# Shaping a minibinder against a phage tail protein

The starting design is an 83-residue helical minibinder, and its target is a phage tail protein from Rhodobacterales, or possibly one domain of it.

Target sequence: MTQLVLNALTDHYNRLRLQCYVVPGITQADGGPLEIYYDPPTNAQGNEIQTRAKGNTALTTLYTVLLLAKDKDGNRLFDDSAGTVQALTENVPGRVLTGIAAAIMTFSDGAKLGNSSSPAPTPDLSTG

Starting design: DDDAPLHINSMGLMTLRIIVRDVEDTNPDEDSAALRSGLAAVEAAPPGDDGPLRRLLRVIRARVRDNPVVRDIVDRFVDLVRQ

Folding the sequences together gives this model.
Amino acid sequence: MTQLVLNALTDHYNRLRLQCYVVPGITQADGGPLEIYYDPPTNAQGNEIQTRAKGNTALTTLYTVLLLAKDKDGNRLFDDSAGTVQALTENVPGRVLTGIAAAIMTFSDGAKLGNSSSPAPTPDLSTG
Amino acid sequence: DDDAPLHINSMGLMTLRIIVRDVEDTNPDEDSAALRSGLAAVEAAPPGDDGPLRRLLRVIRARVRDNPVVRDIVDRFVDLVRQ
């Protein structure tokens, strides 16, 4: 019973891997848009980010990107060496890192993709 | 149902902090006081009280109305914390 439940949870997670964020306004050397891939953050990854960031939002943003951003093949884009941390801190605009981190942390959960037949309207938070 | 409480855990709070920063970064000419006060109220709210979160989201949505990239991020966040 435990293994059957774990298999179902793992299969669900695997369907959500390698989501893609197209970074606005940035092109790669080949002329195409900069694409950042990511998996849904796990609780373990969230805990690691919070531990490293120690409550600092700029560091939370940094470690979200550093630990979770991936290429199209699922490999991490960044190691956590001091040189990489320094480069992301000094050579990348903070608002670019923040946008990437926000996209990673708001991954699509797939529930809306698989079963959106309900006619009930979404609450209008913009007018409330 | 759409009036179901919003539930925010520690990862959700971390995400909300990142979103507030993203809103500030994309609206640098606007004062941050309402966003920061709203975030502090969310952090201070007793368990089960989603009032501060709903109020902060209202402020955020007003600021990102004309920014579809950030608005999509906010919409996804709401989907993740609903129920």

The binder lays two helices against the target. Helix 1 runs along the target's Thr98, Ala101, Ala102 and Met105 and reaches across to its Gln50, Thr57 and Thr60. Helix 4 sits alongside, touching the target's Pro24, Ala102, Ala103 and Thr106.

Every structure and binding verdict here comes from computation, with no experimental measurement behind it. Each design adds mutations to the best one so far, called the template, and is compared with it. Mutations always refer to the binder.

1. Q: Val69, on helix 4, rests against the target's Pro24, while Arg82, in a loop, has no steady contact. Do V69D and R82F make the binder bind better? A: No, predicted binding is far worse. Asp69 stays against Pro24, and Phe82 only grazes the target's Ser116. The pose shifts, and the binder's His7 and Asn9 gain hydrogen bonds to the target's Lys112, Leu113 and Asn115, while contacts with its Asn43 and Phe107 disappear. A charge beside a nonpolar proline ring may be costly, though either mutation could be responsible.

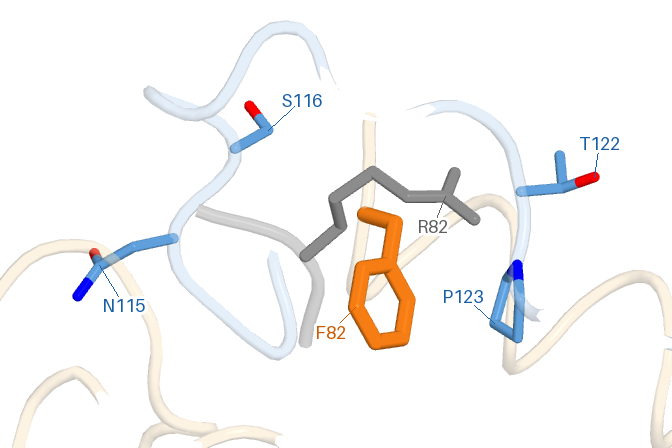
R82F near the target's Asn115, Ser116, Thr122 and Pro123, with the old side chain in gray, the new one in orange and target residues in blue. Dashes in these pictures mark polar contacts in a single prediction; only those that persist from model to model count as bonds in the text.

2. Q: Thr15, on helix 1, packs against the target's Met105, and Arg61, on helix 3, makes no lasting contact. Are T15M and R61I a gain or a loss? A: Seemingly a large loss. The prediction no longer settles on a reliable complex, so there are no new contacts to read. Methionine may be too long for the space, or losing the arginine may disturb the binder's own fold.

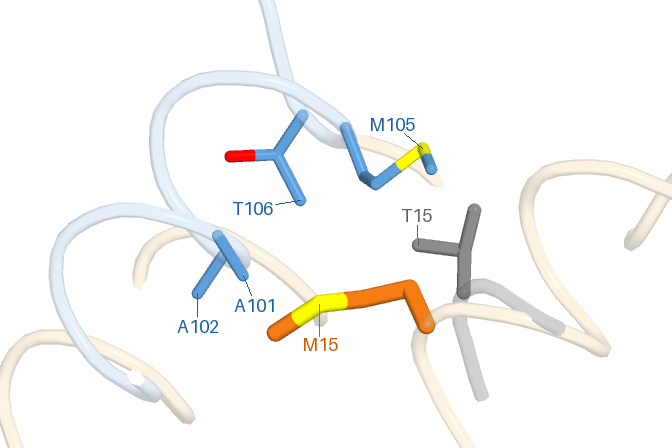
T15M with the target's Ala101, Ala102, Met105 and Thr106.

3. Q: Asp2, in a loop, has no regular partner, and Phe77, on helix 4, leans on the target's Thr106. Do D2E and F77V leave the target more firmly bound? A: No, much less firmly in the model, which cannot place the binder with confidence. Asp to Glu is a mild change, so suspicion falls on trading a large aromatic ring for a small valine, although that is not tested alone.

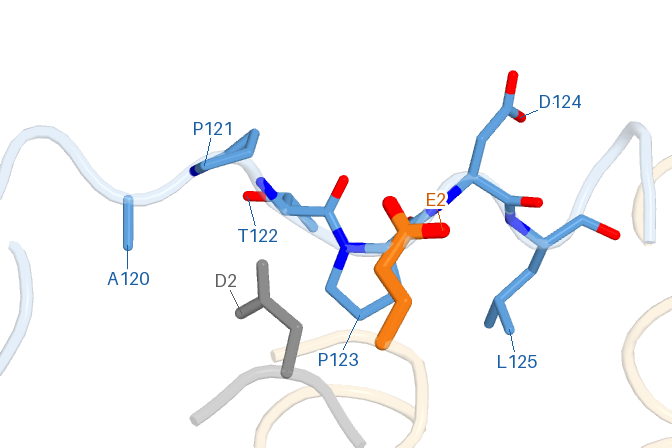
D2E, laid onto the template's pose, with the target's stretch from Ala120 to Leu125.

4. Q: On helix 1, Arg21 touches the target's Thr57 and Thr98, and Asp22 touches its Thr98 and Ala102. Are R21S and D22E worth ordering, binding-wise? A: Probably not, since predicted binding gets worse. Ser21 scarcely reaches either threonine, and Glu22 hydrogen-bonds to the backbone of the target's Gly99. That bond may not repay the lost packing of the long arginine.

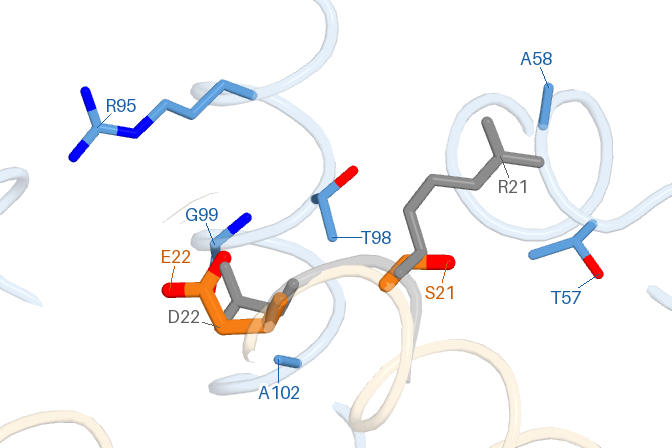
R21S and D22E with the target's Thr57, Arg95, Thr98, Gly99 and Ala102.

5. Q: Met11, on helix 1, lies against the target's Asn43 and Met105, and Asp22 against its Thr98 and Ala102. Would M11F and D22L make binding worse or better? A: Better, by prediction, and this becomes the template. Phe11 packs on the target's Pro41, Gly46 and Met105, and Leu22 on its Thr98 and Gly99. The binder's Val69 also picks up the target's Tyr21. A broad ring plausibly suits the proline and methionine, while leucine covers the helix surface without burying a charge. The credit belongs to the pair.

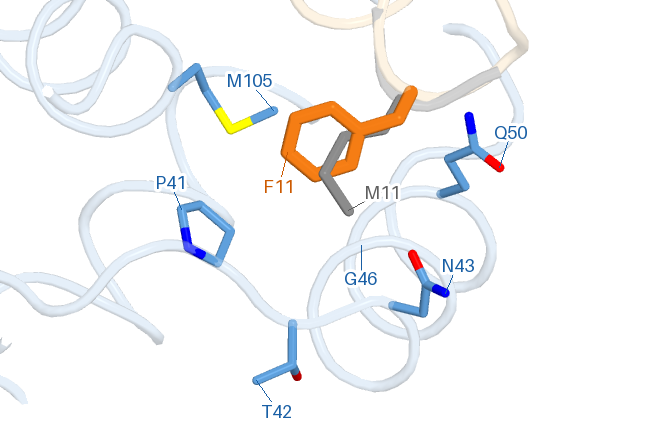
M11F with the target's Pro41, Thr42, Asn43, Gly46, Gln50 and Met105.

6. Q: On helix 4, Ile73 covers the target's Ala102, Ala103 and Thr106, and Leu80 touches its Thr106 and Phe107. Do I73H and L80Q strengthen, weaken or preserve binding? A: They roughly preserve it, by this estimate, so the template stays. His73 keeps both alanines and swaps Thr106 for the target's Tyr21. Gln80 hydrogen-bonds to the backbone of the target's Met105 and Phe107, but the binder's Arg76 loses a backbone bond to Thr106, and its Val69 lets go of Tyr21. Gains and losses may cancel.

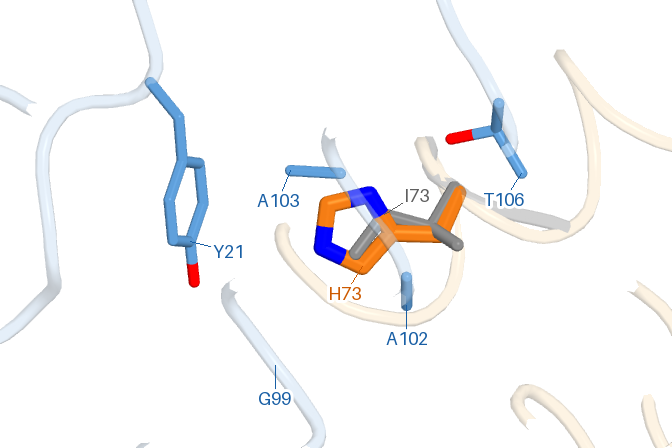
I73H with the target's Tyr21, Gly99, Ala102, Ala103 and Thr106.

7. Q: Arg17, on helix 1, just brushes the target's Thr57, and Ile73 sits on its Ala102, Ala103 and Thr106. Do R17T and I73H improve binding? A: No, the computed binding is far worse. Thr17 packs against Thr57 and His73 retains the alanines, but the binder's Val69 loses both Tyr21 and Pro24 on the target. Since design 6 tolerates His73, either R17T is harmful or Gln80 was offsetting a cost of the histidine.

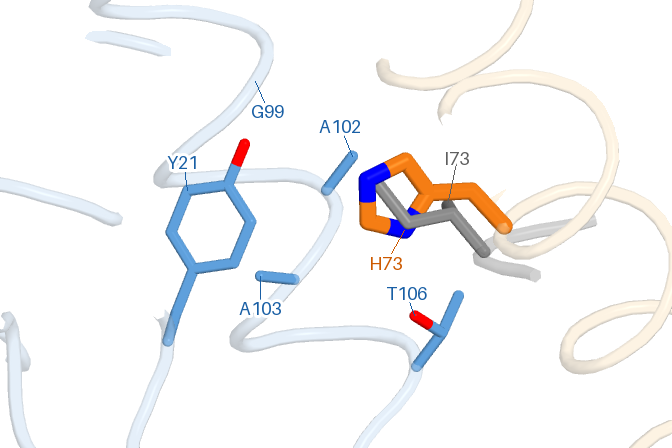
I73H with the target's Tyr21, Gly99, Ala102, Ala103 and Thr106.

8. Q: Thr15 meets the target's Met105, while Arg76, on helix 4, packs on its Thr106 and hydrogen-bonds to that residue's backbone. Are T15D and R76K a gain or a loss? A: A large predicted loss, with no dependable pose. Aspartate would put a charge against a greasy methionine, and lysine lacks arginine's broad spread of hydrogen-bond donors. Either could matter.

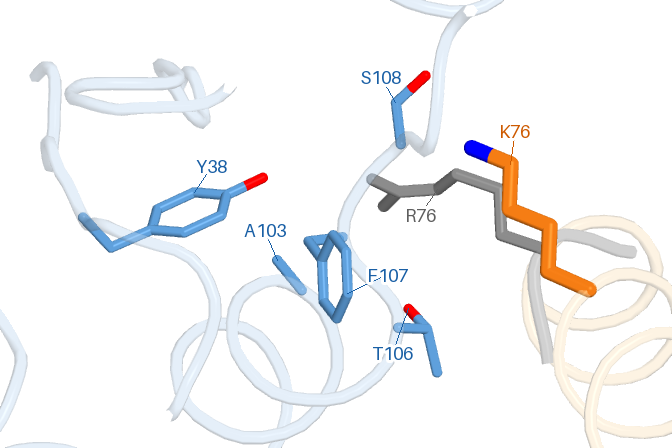
R76K with the target's Tyr38, Ala103, Thr106, Phe107 and Ser108.

9. Q: Ile73 lies over the target's Ala102, Ala103 and Thr106, and Leu80 over its Thr106 and Phe107. Is the target held more firmly with I73G and L80K? A: No, it is expected to be held far less firmly. Both new residues only skim the target, and the binder's Val69 again loses the target's Tyr21 and Pro24. Helix 1 gains some contacts, but helix 4 seems to lose its footing. Glycine removes a packing side chain and tends to destabilize helices, which could contribute.

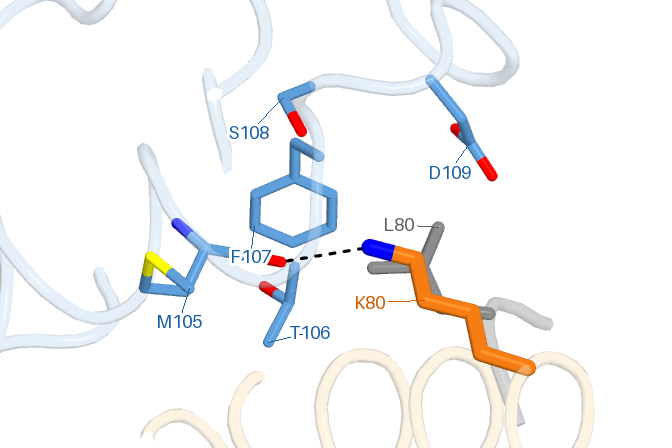
L80K with the target's Met105, Thr106, Phe107, Ser108 and Asp109.

10. Q: Thr15 touches the target's Met105, and Arg76 both packs on and hydrogen-bonds to its Thr106. Would T15H and R76T be a good order to place? A: Probably not, as modelled binding falls sharply. His15 and Thr76 keep the same neighbors, but the hydrogen bond is gone and the pose shifts. The binder's Met14 comes off the target's Thr60, and its Leu22 off Gly99. A bulky ring at position 15 may push helix 1 out of place.

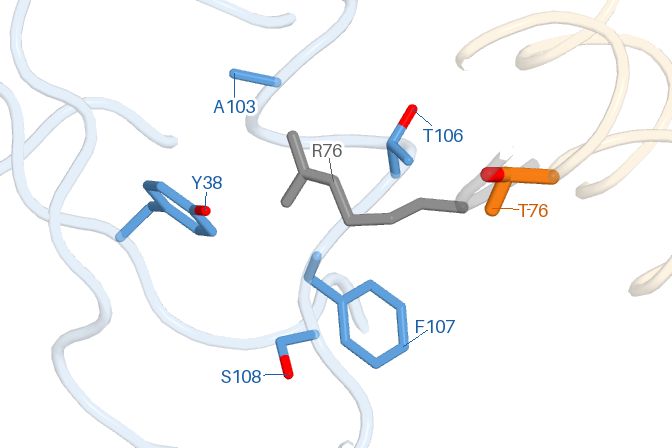
R76T with the target's Tyr38, Ala103, Thr106, Phe107 and Ser108.

11. Q: Thr26, on helix 1, lightly touches the target's Arg95, and Leu80 packs on its Thr106 and Phe107. Would T26I and L80Q make binding worse or better? A: Better in the prediction, and both join the template. Ile26 has no steady contact here. Gln80 keeps Thr106 and hydrogen-bonds to the backbone of the target's Met105 and Phe107, while the binder's Phe11 trades the target's Gly46 for Phe107. An amide suits the exposed backbone where a target helix ends, making Gln80 the likelier contributor, though an indirect effect of Ile26 remains possible.

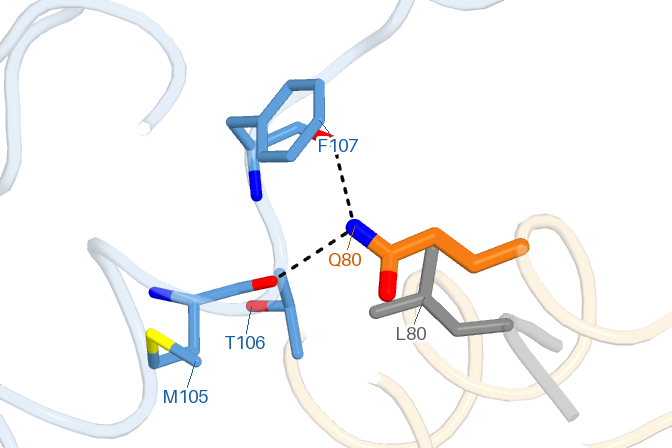
L80Q with the target's Met105, Thr106 and Phe107.

12. Q: Arg76 now hydrogen-bonds to the target's Ala103 and Thr106, while its helix 4 neighbor Asp79 hardly touches the target's Lys112. Do R76S and D79Y strengthen, weaken or preserve binding? A: They preserve it, by this estimate, and the template is unchanged. Ser76 has almost no contact, but Tyr79 hydrogen-bonds to the target's Asp109. The tyrosine may compensate, or the arginine may matter less than its bonds suggest.

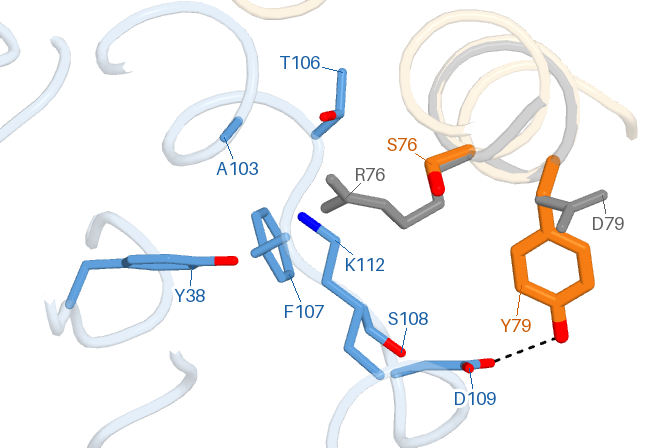
R76S and D79Y with the target's Ala103, Thr106, Phe107, Asp109 and Lys112.

13. Q: Thr15 rests on the target's Met105, and Gln80 bonds to the backbone of that residue and Phe107. Do T15E and Q80L make the binder bind better? A: No, it is predicted to bind far worse. Glu15 sits against Met105, Leu80 packs without the hydrogen bonds, and the binder's Phe11 loses Phe107. Leucine served at position 80 in earlier templates, so a drop this large points toward the charge at position 15 as well.

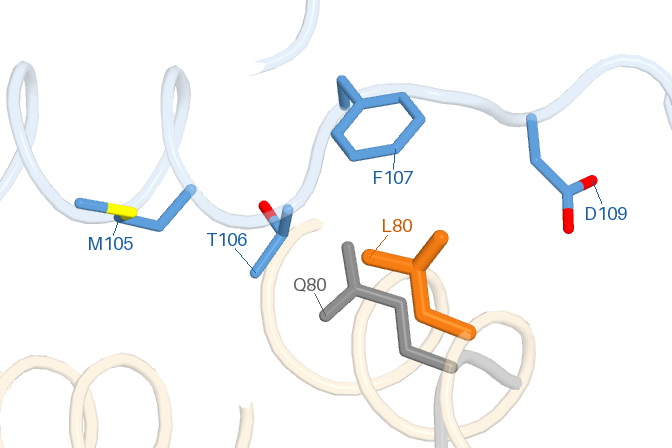
Q80L with the target's Met105, Thr106, Phe107 and Asp109.

14. Q: Phe11 nestles among the target's Pro41, Met105 and Phe107. Farther along helix 1, Asp25 touches the target's Arg95 and hydrogen-bonds to its Thr98. Are F11Y and D25L a gain or a loss? A: A predicted gain, and both are carried forward. Tyr11 keeps the ring's contacts and adds a hydrogen bond to the Met105 backbone. Leu25 packs on Arg95 and Thr98, though the binder's Arg21 leaves the target's Thr57 and Ala58. The hydroxyl seems to find a ready partner, and leucine may suit the nonpolar parts of arginine and threonine. Their shares cannot be separated.

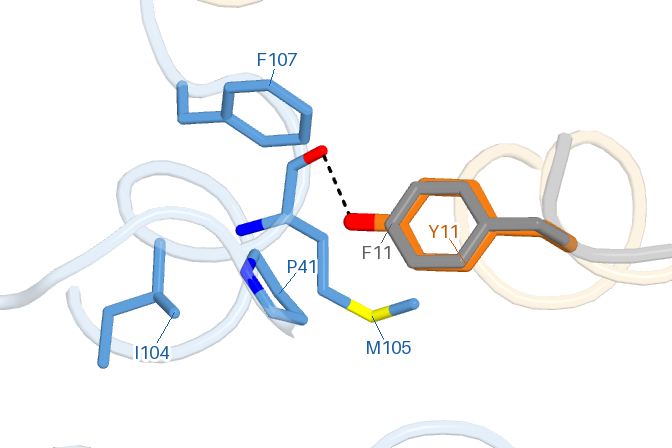
F11Y with the target's Pro41, Ile104, Met105 and Phe107.

15. Q: Leu25 spans the target's Arg95 and Thr98, and Arg76 bonds to its Ala103 and Thr106. Do L25V and R76L leave the target more firmly bound? A: No, far less firmly in the model. The pose shifts, Val25 reaches only Arg95, and Leu76 packs on the target's Thr106 and Ser108 without hydrogen bonds. Design 12 copes without Arg76, so the shorter valine may share the blame, or Tyr79 supplied support missing here.

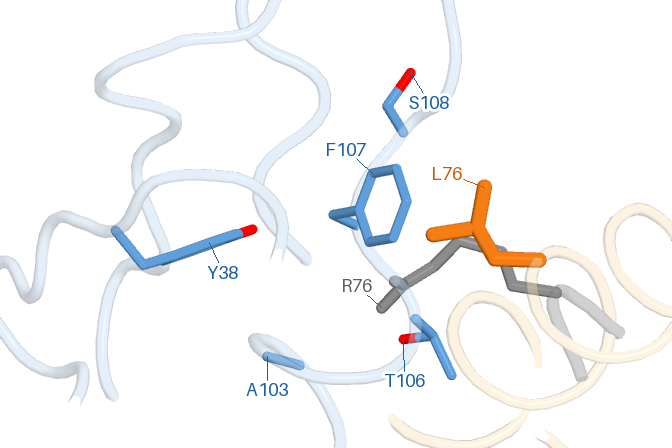
R76L with the target's Tyr38, Ala103, Thr106, Phe107 and Ser108.

16. Q: In the middle of helix 1, Ile18 packs on the target's Thr60, Ala101 and Ala102, and Leu22 on its Thr98 and Gly99. Are I18Q and L22N worth ordering? A: Probably not, because predicted binding drops steeply and no convincing pose emerges. Two polar amides are likely a poor match for this largely nonpolar surface. The starting design manages with aspartate at position 22, which casts more suspicion on I18Q.

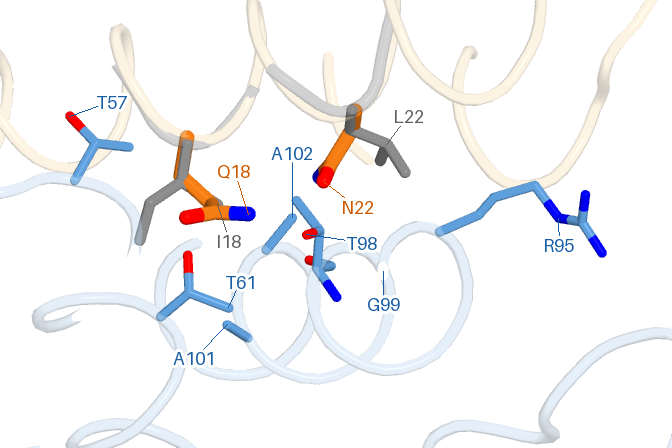
I18Q and L22N, laid onto the template's pose, with the target's Thr57, Thr98, Gly99, Ala101 and Ala102.

The best overall is design 14, which carries M11Y, D22L, D25L, T26I and L80Q relative to the start. It is predicted to bind far better than the starting design, with a confidently modelled interface in which Ile26 now also touches the target's Arg95.

Final design: DDDAPLHINSYGLMTLRIIVRLVELINPDEDSAALRSGLAAVEAAPPGDDGPLRRLLRVIRARVRDNPVVRDIVDRFVDQVRQ

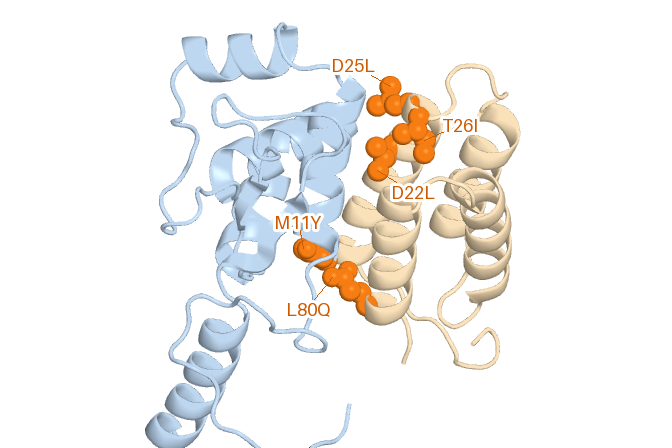
The whole final complex, with the target in pale blue, the binder in pale orange and the side chains that differ from the start as orange spheres.

So what does this target want? The predictions favor nonpolar cover along its helix from Arg95 to Thr106. The binder's Met14, Ile18, Leu22 and Leu25 supply that from helix 1, helped by Arg21 and Ile26. On helix 4, Ile73 covers the target's alanines and Val69 rests on its Tyr21 and Pro24. Binder position 11 does best with an aromatic ring among the target's Pro41, Met105 and Phe107.

Where the target's helix ends, the predictions favor side chains that hydrogen-bond to its backbone, namely the binder's Tyr11, Gln80 and Arg76. The arginine can give way to serine when Tyr79 accompanies it.

They also favor keeping the small, uncharged Thr15, since every design with a larger or charged residue there fares far worse. Other things to avoid are polar residues at binder positions 18 and 22 together, a charge at 69, and stripping bulk from 21, 25, 73 or 77. All these mutations come in pairs, so each warning about a single position remains an inference.